Mutations in an antibody Fv directed at the PhiH1 repressor-like protein

The target is the PhiH1 repressor-like protein from Halobacteria, or possibly one domain of it. The modelled site is a mostly helical surface with adjoining loops, rich in charged and polar side chains.

Target sequence: MSTAEPIMDADDMRDADWAILEVLREGRANAPLIAEQAGYSAQYVRERLGRLKQDDIVEPLGHGMYAINPEEIPNREDGDA

Starting Fv: VH: EVQLVESGGGLVQPGGSLRLSCAASGFTVSDHSMSWVRQAPGKGLEWVATISDDGNFIYYLDSVKGRFTISRDSSKNTLYLQMNSLRAEDTAVYYCAPFGDHGKDYWGQGTLVTVSS VL: DIQMTQSPSSLSASVGDRVTITCKASQNIDSFVAWYQQKPGKAPKTLIYLASRLQTGVPSRFSGSGSGTDFTLTISSLQPEDFATYFCLQDYEAPLTFGQGTKVEIK

All structures and outcomes here come from computation, and none has been measured in an experiment. Binder residues are marked HC (heavy chain) or LC (light chain), and unmarked residues belong to the target. Numbering is sequential along each chain. Each design is built on and compared with the baseline, the best design so far.

In the starting model, the HC loops meet Arg14, Tyr40, Tyr44, Glu47 and Arg48, while the LC loops cover Pro32, Ala35 and Glu36. Both chains reach the stretch from Ser41 to Gln43.

Design 1, HC Phe57→Ile/LC Glu93→Asp/LC Ala94→Ser, leaves predicted binding about the same and is not kept. HC Ile57 rests against Glu47 as the ring did, and LC Asp93 gains a salt bridge to Arg46. However, Gln43 loses its hydrogen bonds with LC residue 94 and HC Tyr59, so gains and losses may cancel.

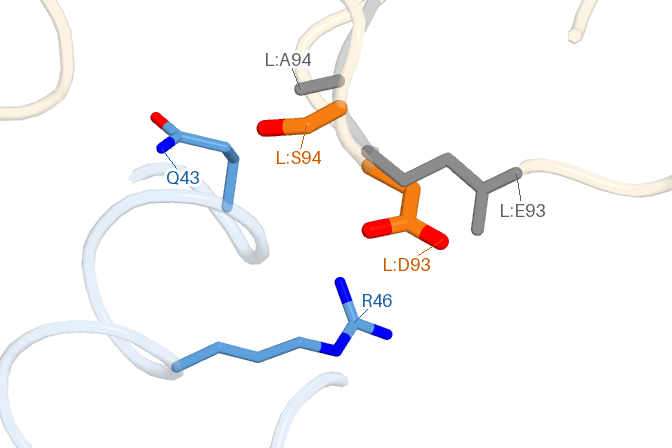
LC Glu93→Asp/LC Ala94→Ser beside Gln43 and Arg46, with old side chains in gray, new ones in orange and target residues in blue. In every panel, a dashed line is a polar contact in that particular model; some don't hold up in repeat predictions, and the text doesn't count them.

With HC Ser52→Lys/LC Tyr49→Asn/LC Asp91→Gln, design 2 has much weaker predicted binding. In the baseline, HC Ser52 lies against Glu47, LC Asp91 makes backbone hydrogen bonds with Ala42 and Gln43, and the framework residue LC Tyr49 has no stable target contact. The variant cannot be placed reliably, so crowding by the longer side chains is only a possibility.

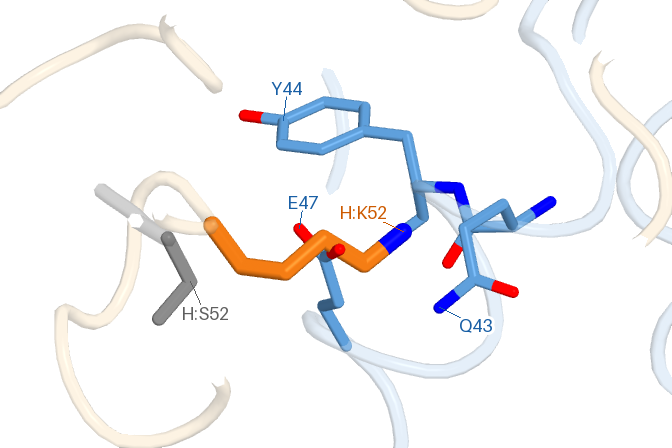
HC Ser52→Lys, laid onto the baseline pose, with Gln43, Tyr44 and Glu47.

In design 3, HC Asp31→Glu is predicted to be tolerated, with no clear gain, and the baseline stays. The CDR-H1 aspartate forms a salt bridge with Arg14, whereas the longer glutamate only grazes it. That particular bridge therefore appears dispensable.

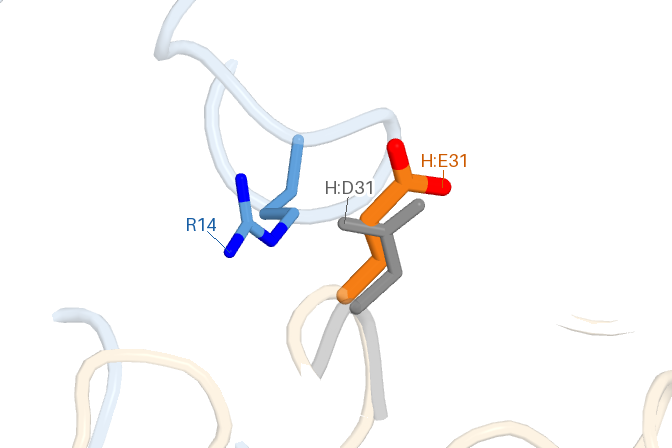
HC Asp31→Glu next to Arg14.

Design 4 combines HC Tyr59→Phe/LC Phe32→Ile/LC Tyr49→Ser and is predicted to be severely damaging. No dependable pose emerges. The mutations remove the hydroxyl of HC Tyr59, a hydrogen-bond partner of Gln43, and the LC Phe32 ring, which spans Pro32, Ala35, Glu36, Ser41 and Ala42. Isoleucine may cover that patch poorly, although its effect is not isolated.

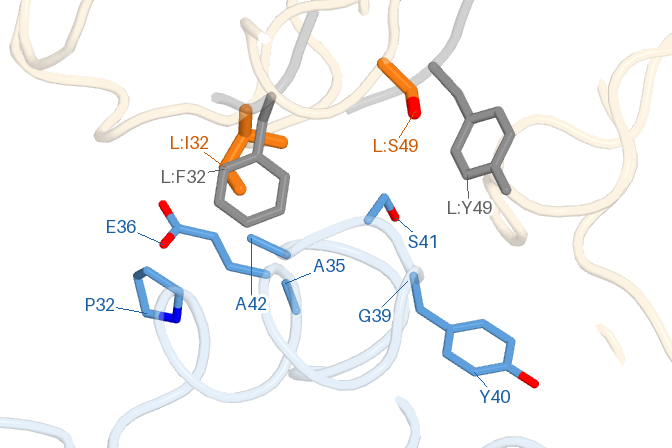
LC Phe32→Ile/LC Tyr49→Ser with Pro32, Ala35, Glu36 and Gly39 through Ala42.

LC Glu93→Asp alone, design 5, makes predicted binding weaker. The glutamate only brushes Gln43 and Arg46, and the aspartate again forms a salt bridge with Arg46. Meanwhile, the hydrogen bond from LC Ser31 to Glu36 and the backbone bond from LC Asp91 to Gln43 disappear. These losses may outweigh the new charge pair.

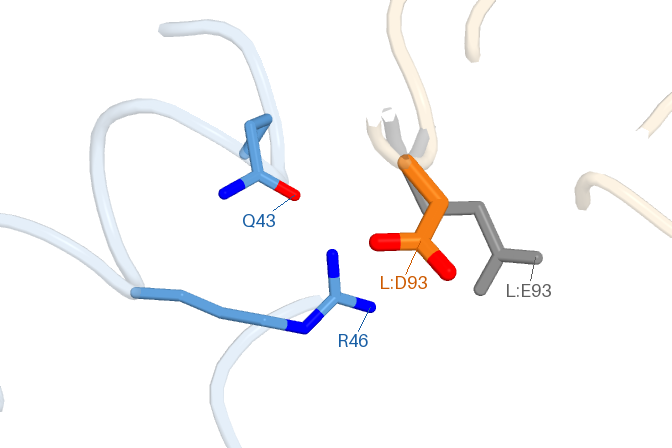
LC Glu93→Asp near Gln43 and Arg46.

Design 6 carries LC Asp30→Ser, and predicted binding is stronger, making it the baseline. This CDR-L1 position is peripheral: aspartate skims Pro32, and serine skims Glu36. The contacts do not explain the gain, though removing a negative charge near Glu36 could ease repulsion.

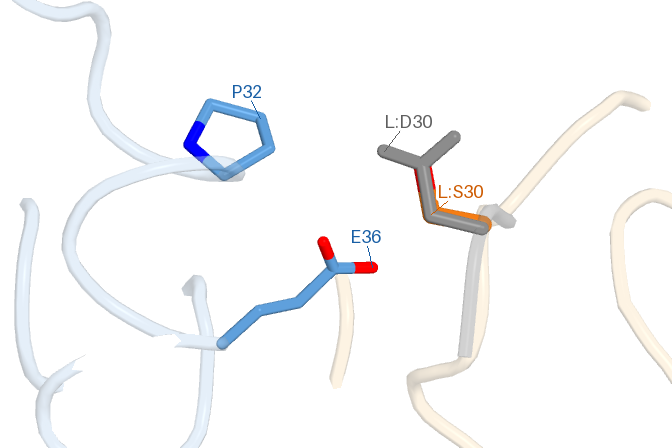
LC Asp30→Ser with Pro32 and Glu36.

In design 7, HC Asp31→Glu/HC Tyr59→Asn/LC Ala94→Ser is predicted to be advantageous, and all three mutations are carried forward. HC Glu31 lies against Arg14 in place of the salt bridge, HC Asn59 gives up the hydrogen bond to Gln43, and LC Ser94 holds Gln43 as alanine did. HC Asp53 also loses some packing. Nothing here accounts for the improvement, and no single mutation can be credited.

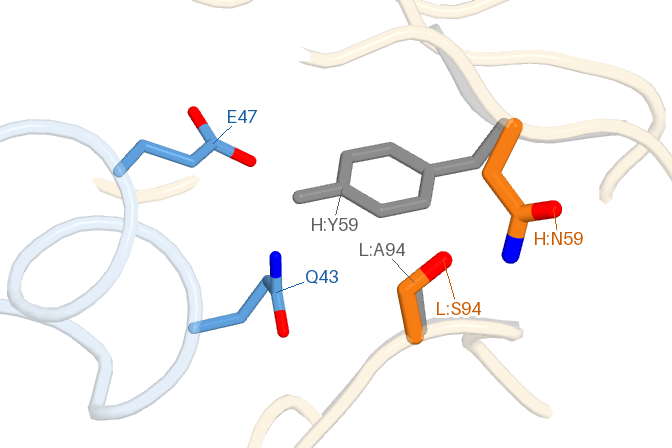
HC Tyr59→Asn/LC Ala94→Ser with Gln43 and Glu47.

Design 8, LC Ser94→Val, weakens predicted binding. Both residues sit against Gln43 and hydrogen-bond to it through their backbone, so the contacts offer no explanation. Since alanine and serine both occur in accepted designs, this CDR-L3 position may prefer a small, unbranched side chain.

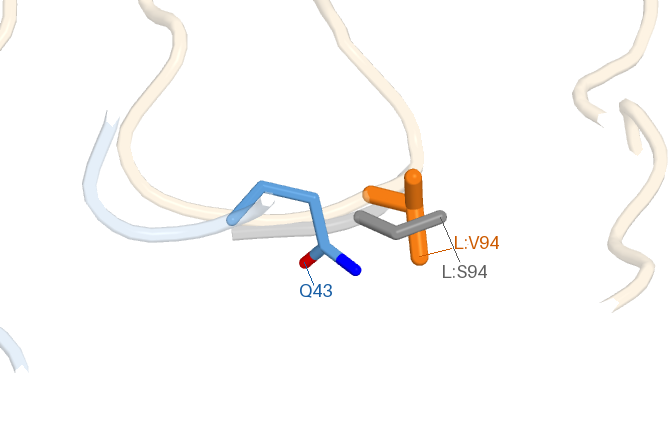
LC Ser94→Val beside Gln43.

For HC Asp101→Val, design 9, predicted binding is far weaker. Valine keeps the CDR-H3 contact with Tyr40 and adds Tyr44, while LC Ser94 loses its packing against Gln43. The extra hydrophobic contact does not compensate, perhaps because the aspartate's charge or polarity helps shape the loop.

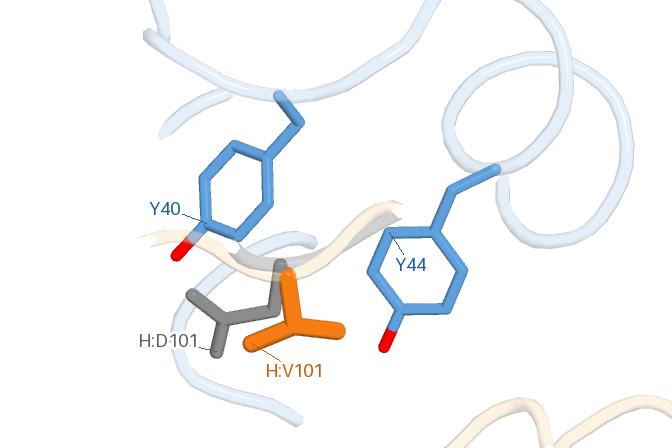
HC Asp101→Val with Tyr40 and Tyr44.

Design 10 introduces HC Gly100→Arg, which is predicted to be highly damaging. The glycine forms a backbone-to-backbone hydrogen bond with Ser41, and the arginine variant has no reliable placement. Such a close main-chain approach probably leaves little room for a large side chain.

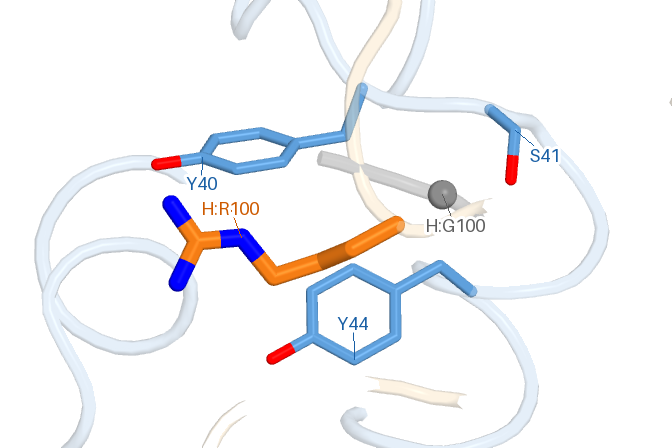
HC Gly100→Arg among Tyr40, Ser41 and Tyr44.

LC Asp91→Asn/LC Tyr92→Leu/LC Glu93→Gln gives design 11 much weaker predicted binding. LC Asn91 still touches Ser41, LC Leu92 retains a backbone bond to Arg46, and LC Gln93 stays marginal. However, the mutated stretch loses its backbone pairing with Ala42 and Gln43 and its packing against Pro32, and HC Gly100 lets go of Ser41. Together, the changes seem to disturb the main-chain fit at the center of the site.

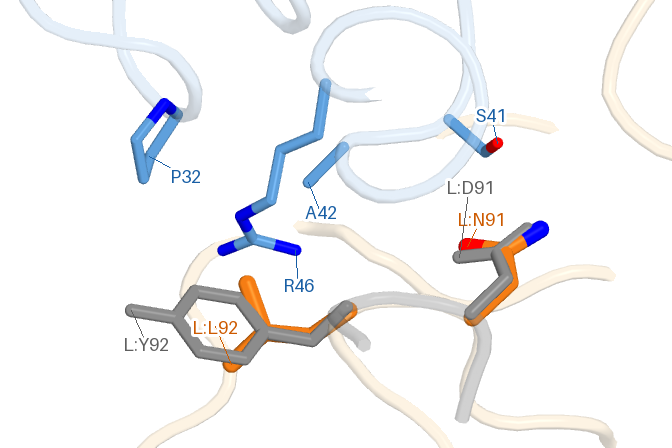
LC Asp91→Asn/LC Tyr92→Leu with Pro32, Ser41, Ala42 and Arg46.

Design 12, LC Ser31→Arg/LC Phe32→Tyr/LC Arg53→His, sharply lowers predicted binding. All three original residues engage Glu36: LC Ser31 by a hydrogen bond, LC Phe32 by packing and LC Arg53 by a bond to its backbone. Added bulk may spoil this arrangement, but the new pose is uncertain and the effects cannot be separated.

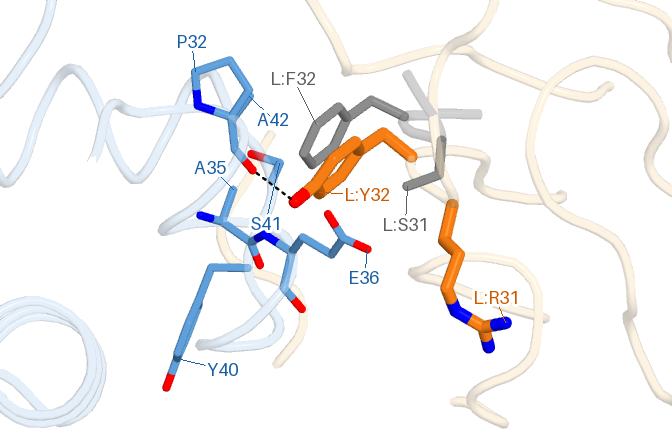
LC Ser31→Arg/LC Phe32→Tyr with Pro32, Ala35, Glu36 and Tyr40 through Ala42.

In design 13, HC Gly100→Gln makes predicted binding far weaker. As with arginine, replacing the glycine that bonds to Ser41 leaves no trustworthy model of the complex. Glutamine is neutral, which points to size or backbone geometry as a likelier cause than charge.

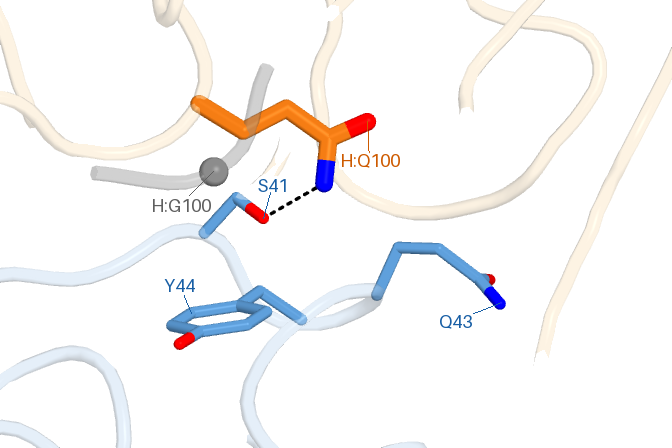
HC Gly100→Gln near Ser41, Gln43 and Tyr44.

Design 14 has HC Asp53→Tyr/HC Asn56→Asp/LC Ser30→Gly, a combination predicted to be very damaging. HC residue 53 trades salt bridges with Arg14 and Arg48 for packing against Tyr40 and Tyr44. HC residue 56 leaves Gln54 to pair with Arg14, Arg48 and Arg51, and LC Gly30 makes no lasting contact. HC Ser30 and HC Ser33 lose their hydrogen bonds, suggesting a shifted heavy chain whose new salt bridges cannot replace the original fit.

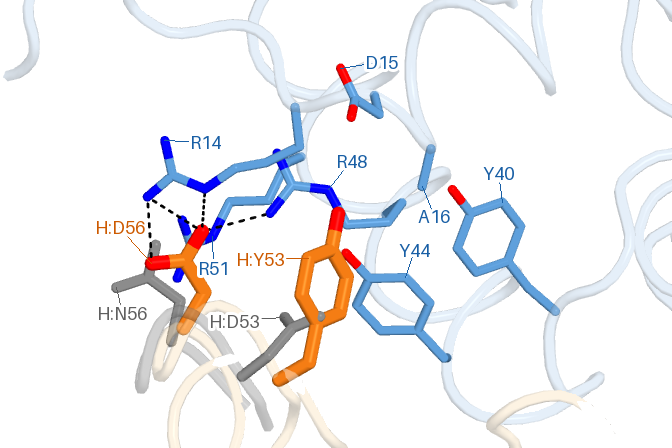
HC Asp53→Tyr/HC Asn56→Asp, with the old binder laid onto the new pose, near Arg14, Tyr40, Tyr44, Arg48 and Arg51.

With HC His102→Tyr, design 15, predicted binding is stronger, and the mutation joins the baseline. Histidine packs only against Tyr40. Tyrosine extends across Gly39, Tyr40 and Ser41 and hydrogen-bonds to the Ser41 backbone. The larger ring probably covers this target loop more fully while still offering a polar partner.

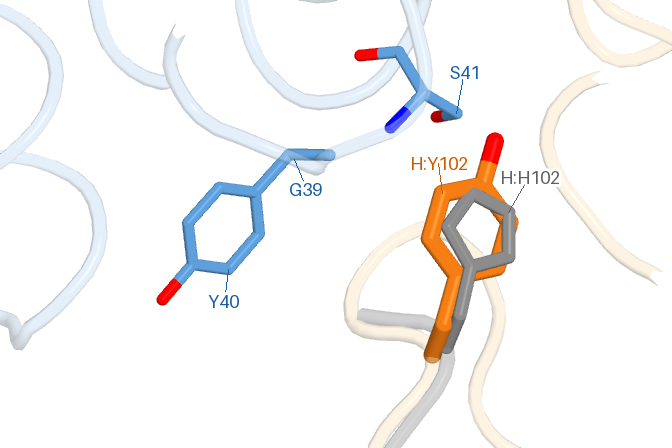
HC His102→Tyr with Gly39, Tyr40 and Ser41.

Design 16, HC Phe57→Tyr/HC Tyr102→His/LC Asp91→Asn, is predicted to bind much more weakly. HC Tyr57 stays against Glu47, and HC His102 loses Gly39 but keeps the bond to Ser41. LC Asn91 pairs with the Ala42 and Gln43 backbone, yet neighboring LC Tyr92 loses its own bond to Gln43. That loss and the return to histidine may both contribute.

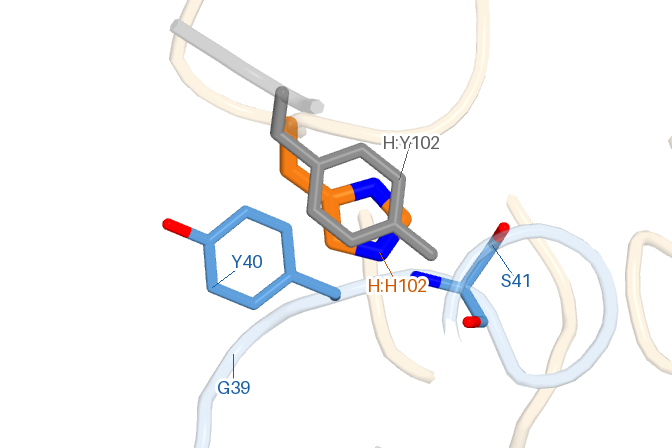
HC Tyr102→His with Gly39, Tyr40 and Ser41.

Design 17 applies HC Gly100→Arg to the current baseline, and predicted binding is again far weaker. The glycine bonds to Ser41, whereas the variant finds no well-defined position. Having HC Tyr102 nearby apparently does not relax the preference for glycine.

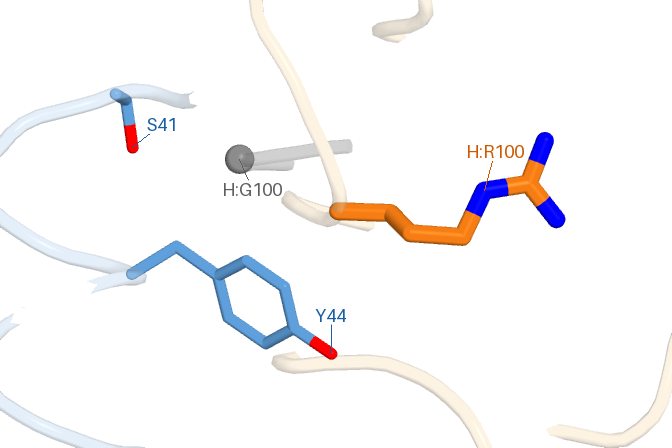
HC Gly100→Arg beside Ser41 and Tyr44.

LC Tyr92→Leu alone, design 18, is predicted to be strongly damaging. Leucine preserves the contact with Pro32 and the backbone bond to Arg46 but loses the backbone pairing with Gln43. The same bond is missing in designs 11 and 16, which suggests that it matters and that the aromatic side chain helps position the loop to form it.

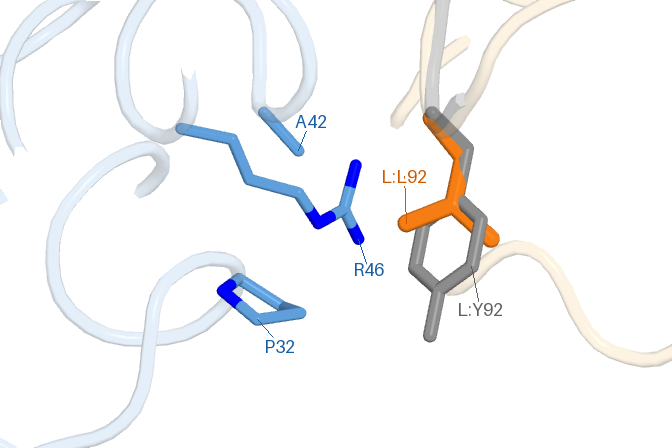
LC Tyr92→Leu with Pro32, Ala42 and Arg46.

The best overall is design 15, whose predicted binding is much stronger than that of the starting Fv and whose interface is modelled with confidence. It carries HC Asp31→Glu/HC Tyr59→Asn/HC His102→Tyr/LC Asp30→Ser/LC Ala94→Ser.

Final Fv: VH: EVQLVESGGGLVQPGGSLRLSCAASGFTVSEHSMSWVRQAPGKGLEWVATISDDGNFINYLDSVKGRFTISRDSSKNTLYLQMNSLRAEDTAVYYCAPFGDYGKDYWGQGTLVTVSS VL: DIQMTQSPSSLSASVGDRVTITCKASQNISSFVAWYQQKPGKAPKTLIYLASRLQTGVPSRFSGSGSGTDFTLTISSLQPEDFATYFCLQDYESPLTFGQGTKVEIK

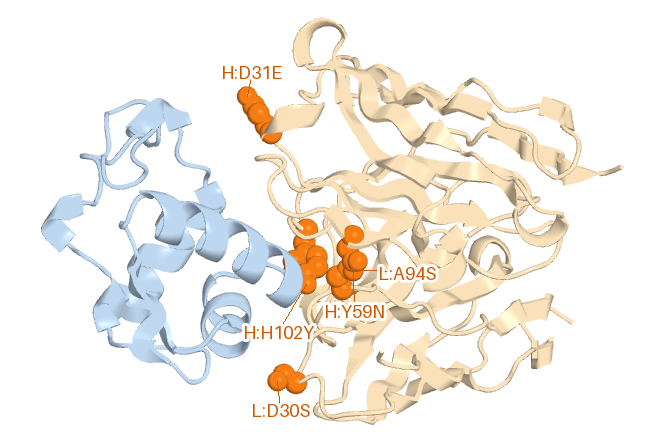
The final complex, with the target in pale blue, the binder in pale orange and side chains that differ from the start as orange spheres.

The predictions favor a binder that fits closely against the target backbone from Gly39 to Gln43. In CDR-H3, this means glycine at HC 100, aspartate rather than valine at HC 101 and tyrosine at HC 102. In CDR-L3, it means tyrosine at LC 92, glutamate over aspartate at LC 93 and a small residue at LC 94. At the rim near Glu36, neutral serine is preferred to aspartate at LC 30.

Combined mutations give less direct support for keeping acidic HC Asp53 near Arg14 and Arg48, LC Asp91 against Ser41, the LC Phe32 ring over Pro32 and Ala35, and polar LC Ser31 and LC Arg53 around Glu36. The predictions disfavor long side chains at HC 100, and new salt bridges or hydrophobic contacts that come at the expense of the existing hydrogen bonds and packing, particularly those at Ser41 and Gln43.